# Shaping a minibinder against an FGGY carbohydrate kinase domain

The target was a carbohydrate kinase FGGY C-terminal domain-containing protein from the Terrabacteria group.

Target sequence: MPRQIQQYCQQTGQAIPRTEGEIFRCIAESLALRYRFVLEHIEDLVLKRFSGLHIVGGGSQNTLLCQYTANALGRAVWAGPVEATAIGNLLVQYISLGYLENLQQARYLVRQSFPIHTYQPYQVSQWDDAYTRFLQVIQA

Starting binder: DDDDDDDDDFELPAFDDADEAKEMIEAVKEFIKNNPNLSDKQKQELKMLMARGAMSLLIAAGEDAFELVLEFLDEFKELLS

The predicted pose of the binder on its target:
């Protein structure tokens, strides 16, 4: 909804978008900050800090979102492969059959078999400021 | 015992396919229900699988999935506590 996007941009100190490109940038920023939020919740749950996020599938082609995600996290984002459906089906079969020990082998195989693009973070302190404002927005 | 590890698990793989992410989440739930005698190591592996499913769902479905993903994480915290 355009109003929600405008409110988010205003609350986070961004200019109110007027073009499709400006709207896509605001959406990408909102998503990147939400990825950070969920990742940090996951880290609290698993008691482990990840050095980065590996985006697989069609989302790996969204270069703006991949870059914004790296910036928001202050960590690397690895993007690829685009075609992840067979890998996901394999993981589900391993879980359903109780072969948890083989999941790391599947991850290793993916990394060895497909091209991966790396996004390094930049402007991290600006993105940390944006994250602080984002947290105020979602607290209601 | 511990595998040669991956204590430097540098990445959280996430799949941009909402159906696969949901299937993973449901499969992990069913596995937990059917296996009440999980070791601490097995619980940690399930948390990692759930992390992948939750992040994958968020990436695949976008902002519409944000609240649902948070609910999944809370549910898994209770299931594996």
């Amino acid at each position: 909804m355009p109003r929600q996007i405008q409110q988010y941009c205003q609350q986070t100190g961004q200019a109110i978008p007027r073009t499709e490109g400006e709207i896509f940038r605001c959406i990408a920023e909102s998503l990147a900050l939400r990825y950070r939020f969920v990742l940090e919740h996951i880290e609290d749950l698993v008691l482990k800090r990840f050095s980065g996020l590996h985006i697989v599938g069609g989302g790996s082609q969204n270069t703006l979102l991949c870059q914004y995600t790296a910036n928001a996290l202050g960590r690397a984002v690895w993007a690829g492969p685009v075609e992840a459906t067979a890998i996901g089906n394999l993981l589900v079969q391993y879980i359903s059959l109780g072969y948890l020990e083989n999941l790391q082998q599947a991850r290793y195989l993916v990394r060895q078999s497909f091209p991966i693009h790396t996004y390094q973070p930049y402007q991290v302190s600006q993105w940390d400021d944006a994250y602080t404002r984002f947290l105020q927005v979602i607290q209601a | 015992d511990d595998d040669d590890d991956d204590d430097d698990d540098f990445e959280l793989p996430a799949f941009d396919d909402a159906d696969e992410a949901k299937e993973m989440i449901e499969a992990v739930k069913e596995f937990i229900k059917n296996n009440p005698n999980l070791s601490d190591k097995q619980k940690q592996e399930l948390k990692m699988l759930m992390a992948r499913g939750a992040m994958s769902l968020l990436i695949a479905a976008g902002e519409d999935a944000f609240e649902l993903v948070l609910e999944f994480l809370d549910e898994f915290k209770e299931l594996l506590s």

All structures and effects on binding described here were predicted by computation, and none was measured.

## The strand and the second helix

The first step made two mutations in the starting binder, which served as the template, the best design so far. L12->I changed a strand residue that lay against target L53 and paired its backbone with H54, while K47->T changed a second-helix residue that grazed target L45 and V46. The variant came out level in the prediction and was not kept. I12 preserved leucine's contacts, as a similar hydrocarbon might, and T47 rested on target L45.

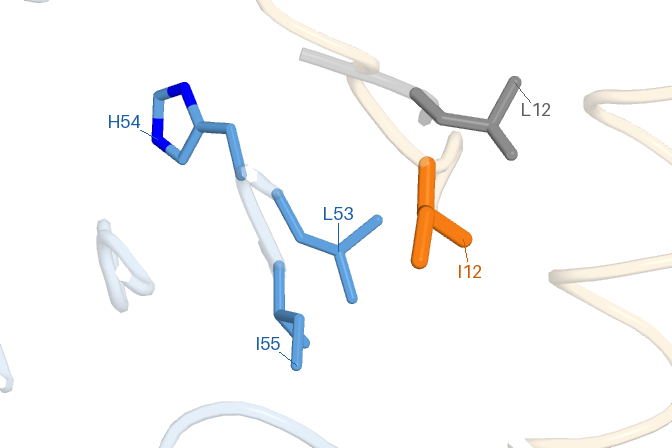
L12->I beside target L53, H54 and I55, with the old binder laid onto the new pose; old side chains are gray, new ones orange and target residues blue. In every panel, a dashed line is a polar contact in that particular model; the description keeps to bonds found in a majority of the models.

The next step combined F10->L, Q44->R, L58->F and E63->R. F10 and Q44 had hydrogen-bonded to the backbone of target G52 and V46, respectively, L58 had packed against target Y35 and V38, and E63 had formed a salt bridge with target R34. This design fell far behind in the prediction, with no reliable placement on the target. Charge repulsion at 63 or crowding at 58 may have contributed.

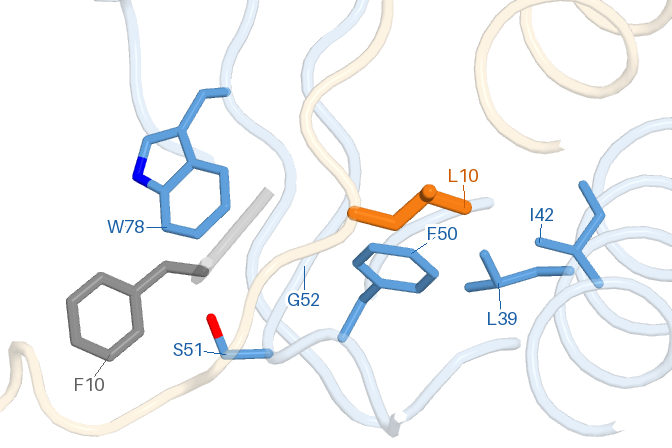
F10->L laid onto the earlier pose, near target F50, S51 and G52.

A14->V, D17->Y, M48->I and L58->W followed. A14 had brushed target V56, D17 had no lasting partner, M48 had lain on target V46 and F50, and L58 on Y35 and V38. The prediction put the variant far behind and left its position uncertain. An aromatic ring may fit poorly at 58, although neither step tested that alone.

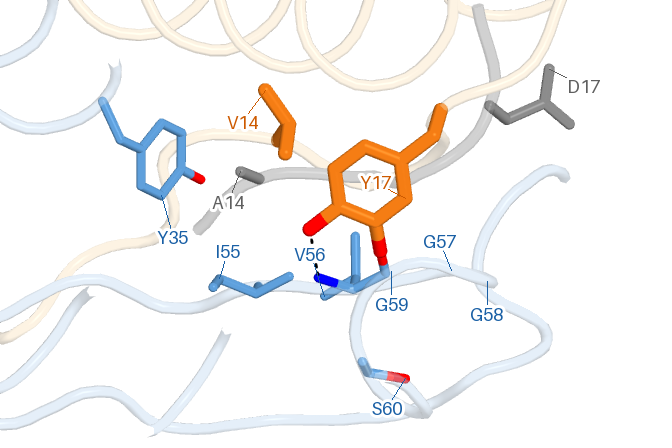
A14->V and D17->Y near target I55, V56 and G57.

D9->N altered a loop residue that formed a salt bridge with target R107, and L73->E a third-helix residue that packed against target H41 and I42. The pair came out far behind, without a dependable predicted pose. Plausibly, removing a charge pair, forcing a carboxylate against isoleucine, or both proved costly.

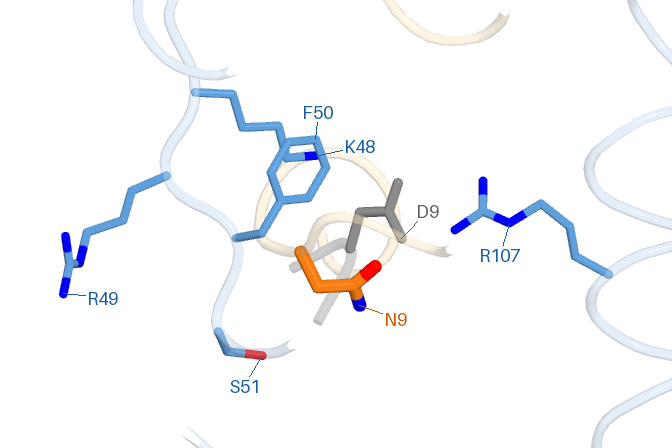
D9->N laid onto the earlier pose, near target K48, S51 and R107.

## Along the strand and across to the third helix

F15->Y and K47->R changed two lightly engaged residues: F15 had skimmed target V56, A84 and G88, and K47 target L45 and V46. This design came out ahead in the prediction and became the template. Y15 settled against target G88, whose lack of a side chain lets a ring approach closely, while R47 remained peripheral. The closer packing may have helped, but the mutations were not separated.

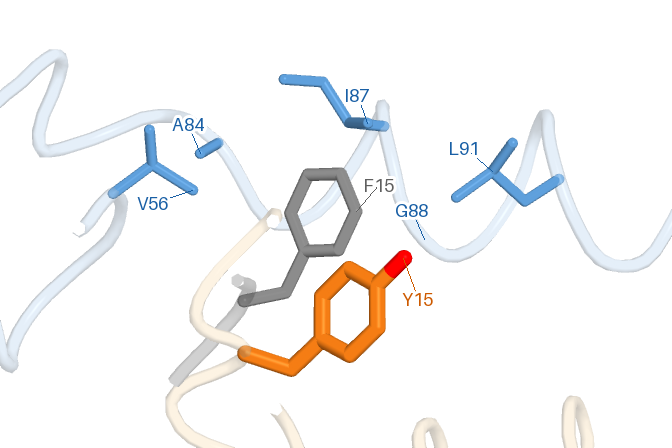
F15->Y among target V56, A84, G88 and L91.

I59->Q and V69->W replaced aliphatic residues resting on target Y35 and V38, respectively. In the prediction they left the binder far behind, with no trustworthy pose. Glutamine may have been too polar for its site, or tryptophan too large.

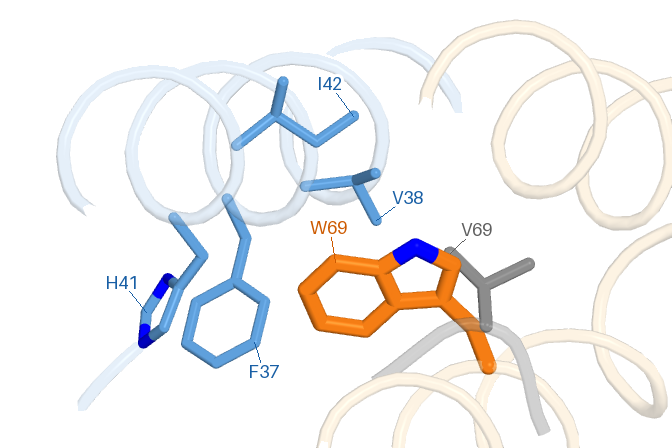
V69->W beside target F37, V38, H41 and I42.

A14->E and Y15->E placed acids where the strand had brushed target I55 and V56 and leaned on G88. The variant finished far behind in the prediction. The binder shifted, and although E14 hydrogen-bonded to target A84 and T85, E15 found no stable partner and binder E11 lost its salt bridge to target R111. The new polar bonds apparently could not compensate.

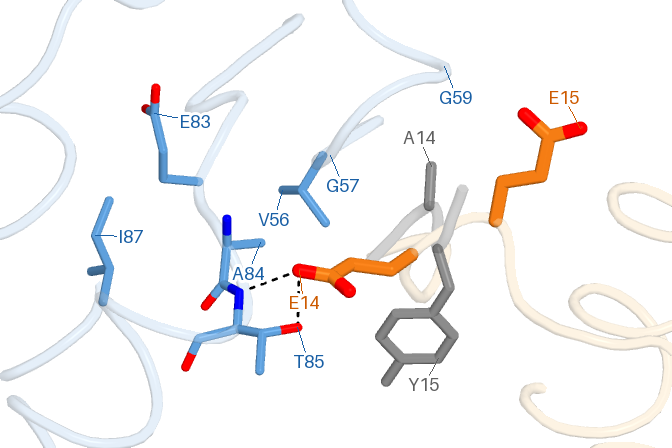
A14->E and Y15->E near target G57, A84 and T85.

The following step paired P13->V, at a residue in slight contact with target H54, V56 and L91, with D17->N, at one with no regular partner. It came out ahead in the prediction, and both mutations entered the template. Neither new residue gained a firm contact, but binder L12 now reached target L39, while D9 lost a salt bridge to target R111. Valine suits a strand better than proline, which could explain the gain, though N17 may also have contributed.

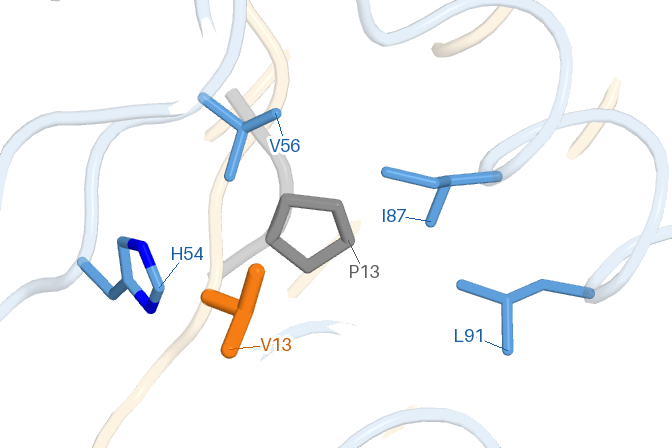
P13->V beside target H54, V56 and L91.

L12->M and A51->G came next. L12 had nestled among target L39, F50 and L53, with backbone bonds to G52 and H54, and A51 had packed on target I42. The prediction was about even, so the template stood. M12 kept those contacts and reached target I42, from which G51 drew away, so the longer side chain perhaps offset the lost methyl group.

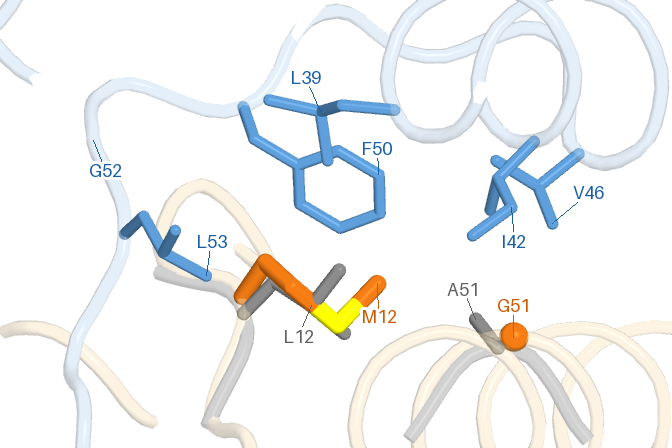
L12->M and A51->G around target L39, I42, F50 and L53.

Y15->F removed the hydroxyl from a ring lying on target V56, A84 and G88, and M48->I shortened a side chain lying on target V46 and F50. The design came out neither ahead nor behind in the prediction and was set aside. Both new residues made only faint contact, suggesting that neither the hydroxyl nor the methionine was essential.

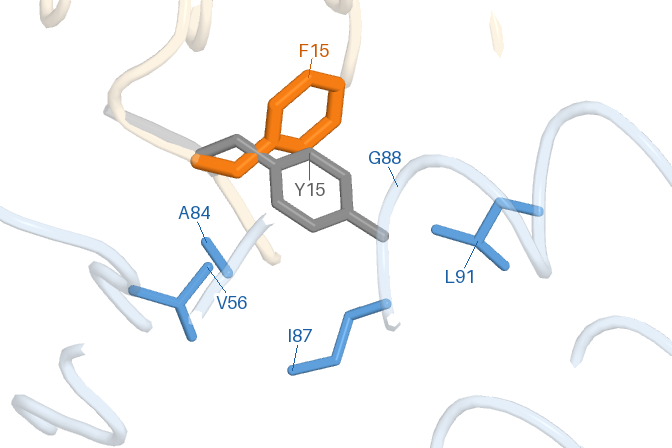
Y15->F near target V56, A84 and G88.

## The acidic loop and the helical flanks

One step brought together F10->E, L73->I, F76->A and S81->N. F10 had made a backbone hydrogen bond with target S51, L73 had packed against target H41, I42 and L45, and the other two had no consistent contact. The combination came out ahead in the prediction and was adopted as the template. E10 retained the backbone bond and formed salt bridges with target K48 and R107. I73 kept leucine's partners, A76 met target L45, and N81 stayed free. An acid between basic residues was an attractive explanation, though it was never isolated.

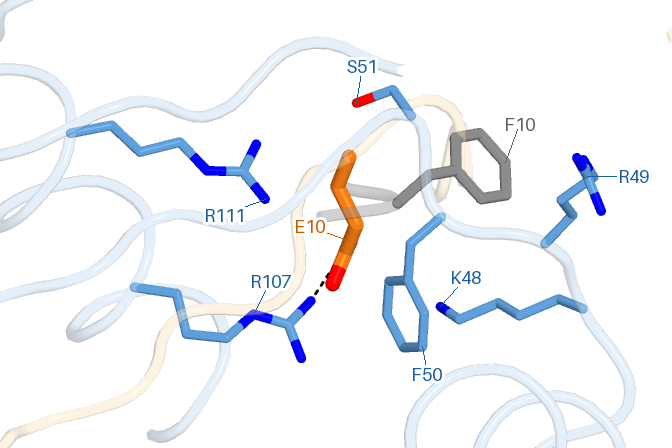
F10->E near target K48, S51 and R107.

E23->K, R47->V, M48->K and G62->R were then tried together. E23 had rested on target V92, R47 on target L45 and V46, and M48 on target V46, K48 and F50, while G62 had grazed target L31. The result was far behind in the prediction. R62 packed on target L31, but K23 lost its contact, V47 kept only target L45, and the binder's new K48 only target V46. Lysine may have suited that greasy patch poorly, especially beside the target's own K48.

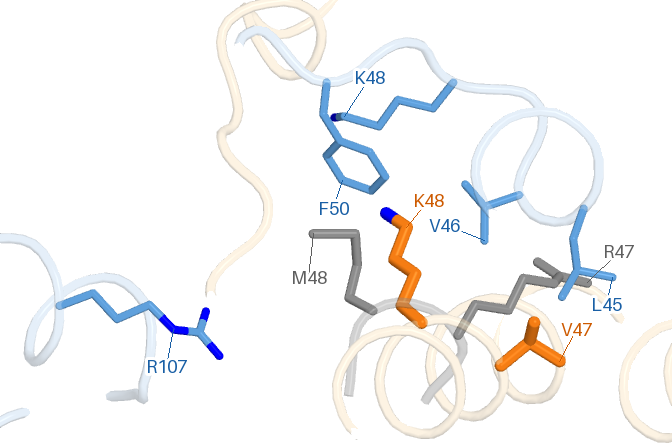
Binder mutations M48->K and R47->V facing target L45, V46, K48 and F50.

A14->I altered a residue whose backbone paired with target H54 and V56, and R52->N one that lay against target R107 despite their like charges. The prediction placed this variant behind. I14 kept the pairing and added contact with target I55, but N52 no longer engaged the target, and binder E10 lost its bridge to R107. Arginine's long side chain may have supplied packing that outweighed the repulsion.

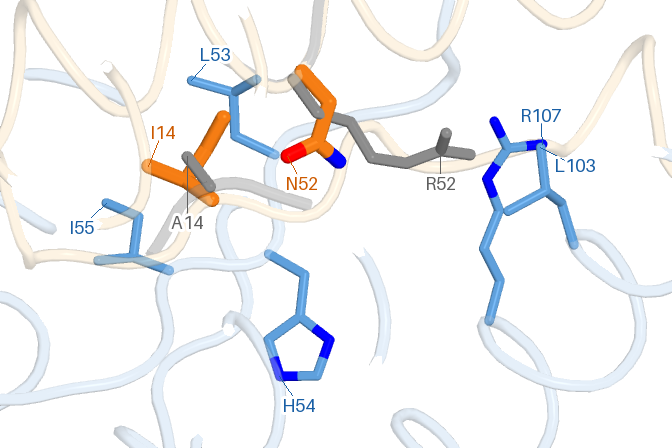
A14->I and R52->N near target H54, I55 and R107.

E20->V changed a first-helix residue touching target T85 and G88, and L70->E a third-helix residue touching target F37, V38 and H41. The design held level in the prediction and was not carried forward. V20 retained target G88, and E70 retained target F37 and H41. Position 70 was probably exposed enough to keep a carboxylate in water.

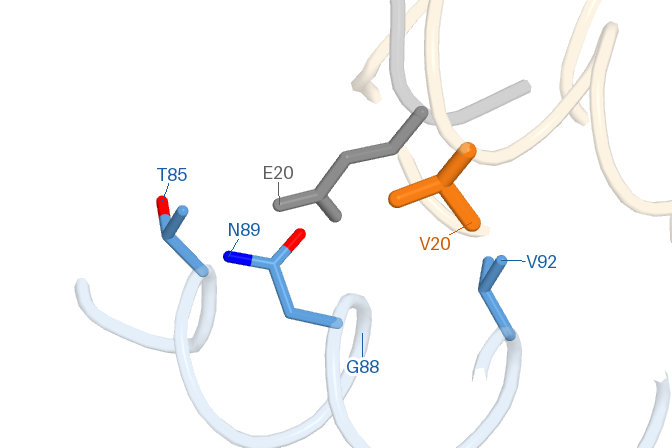
E20->V near target T85, G88 and V92.

## The strand pocket and its surroundings

Another step joined E11->Q, L12->K, Y15->E and E45->W. E11 had contacted target S51 and W78 and formed a salt bridge with R111. L12 had filled the pocket of target I42, F50 and L53, Y15 had covered target V56, I87 and L91, and E45 had touched target L100. The variant came out far behind in the prediction. All three mutated loop and strand residues disengaged, binder E10 lost its salt bridges, and W45 merely brushed target I95. Charges at two hydrophobic sites probably helped to release the strand.

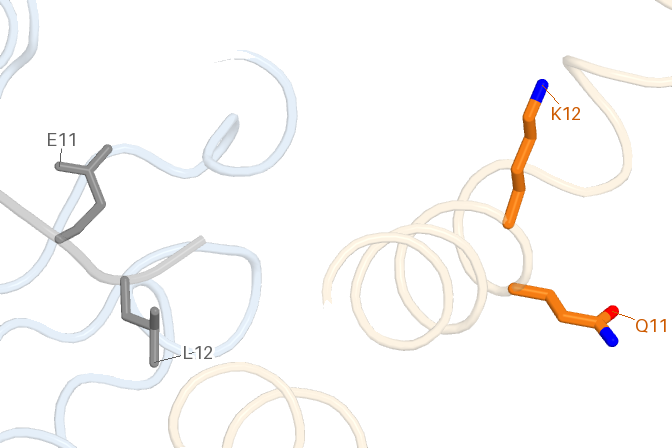
L12->K and E11->Q, with the old binder laid onto the new pose and no target residue close enough to draw.

L12->D changed the same pocket residue, while Q44->G removed a side chain that hydrogen-bonded to the backbone of target V46. Together they put the design far behind in the prediction. The pose moved: D12 left the pocket for a salt bridge with target R107, and G44 made no lasting contact. The pocket likely could not accommodate a charge, and glycine may also have loosened the helix.

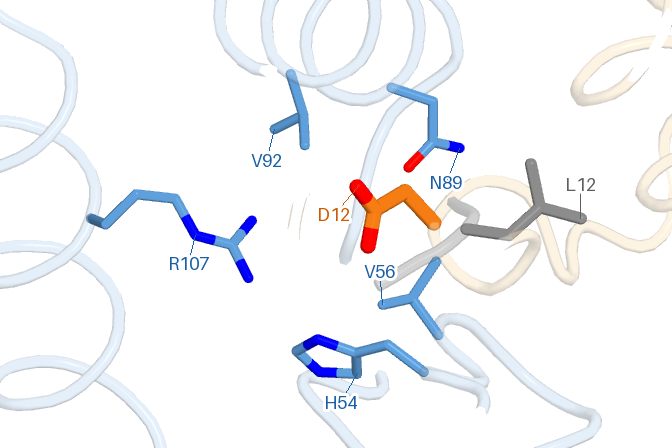
L12->D, with the old binder laid onto the new pose, near target H54, V56 and R107.

R47->K and E63->P replaced residues lying on target L45 and V46 and on target R34, respectively. The prediction showed little difference, and the template was retained. K47 kept arginine's partners, and P63 touched target L31 instead of R34. Proline is often tolerated at the start of a helix, which may explain its acceptance here.

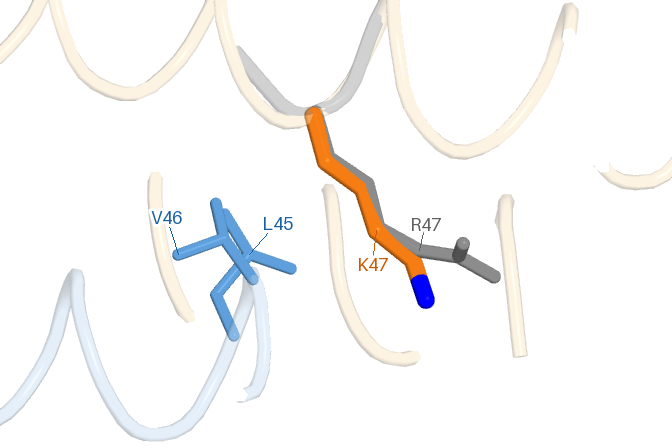
R47->K against target L45 and V46.

L12->V shortened the residue seated among target I42, F50 and L53, and I73->M changed the one spanning target H41, I42 and L45. This pair came out far behind in the prediction. V12 kept its backbone bonds and touched target L39 but no longer reached I42, while M73 lost target L45 and binder L70 slipped off target V38 and H41. Looser packing at either site may have mattered, but such modest changes did not fully explain so large a drop.

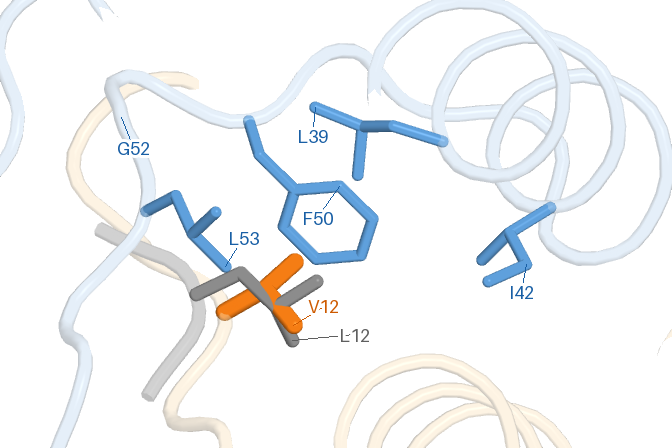
L12->V among target L39, I42, F50 and L53.

## The complete interface

The best design carried F10->E, P13->V, F15->Y, D17->N, K47->R, L73->I, F76->A and S81->N. It came out far ahead of the starting binder in the prediction, with a confidently modelled interface.

Final binder: DDDDDDDDDEELVAYDNADEAKEMIEAVKEFIKNNPNLSDKQKQELRMLMARGAMSLLIAAGEDAFELVLEFIDEAKELLN

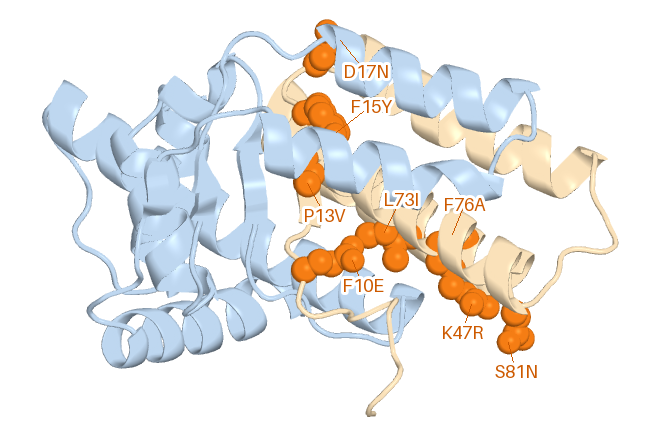
The final complex, with the target pale blue, the binder pale orange and side chains that differ from the start as orange spheres.

The predictions favored a binder strand paired with the target's backbone from G52 to V56, preceded by acids at 10 and 11 facing target K48, R107 and R111. Position 12 suited leucine, isoleucine or methionine. The favored strand continued with valine at 13, alanine at 14 and an aromatic ring at 15.

They also favored hydrophobic helix faces. Binder M55, L58, I59, F66, V69 and I73 covered the target helix running from R34 to L45, while M24, A27, F31, L46 and L49 covered the patch around target I95 and L100. Arginine appeared worth keeping at 52, whereas 20, 47, 63 and 70 tolerated some variety.

Most warnings came from combined mutations and remained inferences. The predictions argued against charges at 12, 15, 48 and 73, aromatic rings at 58, glutamine at 59 together with tryptophan at 69, and valine at 12 together with methionine at 73.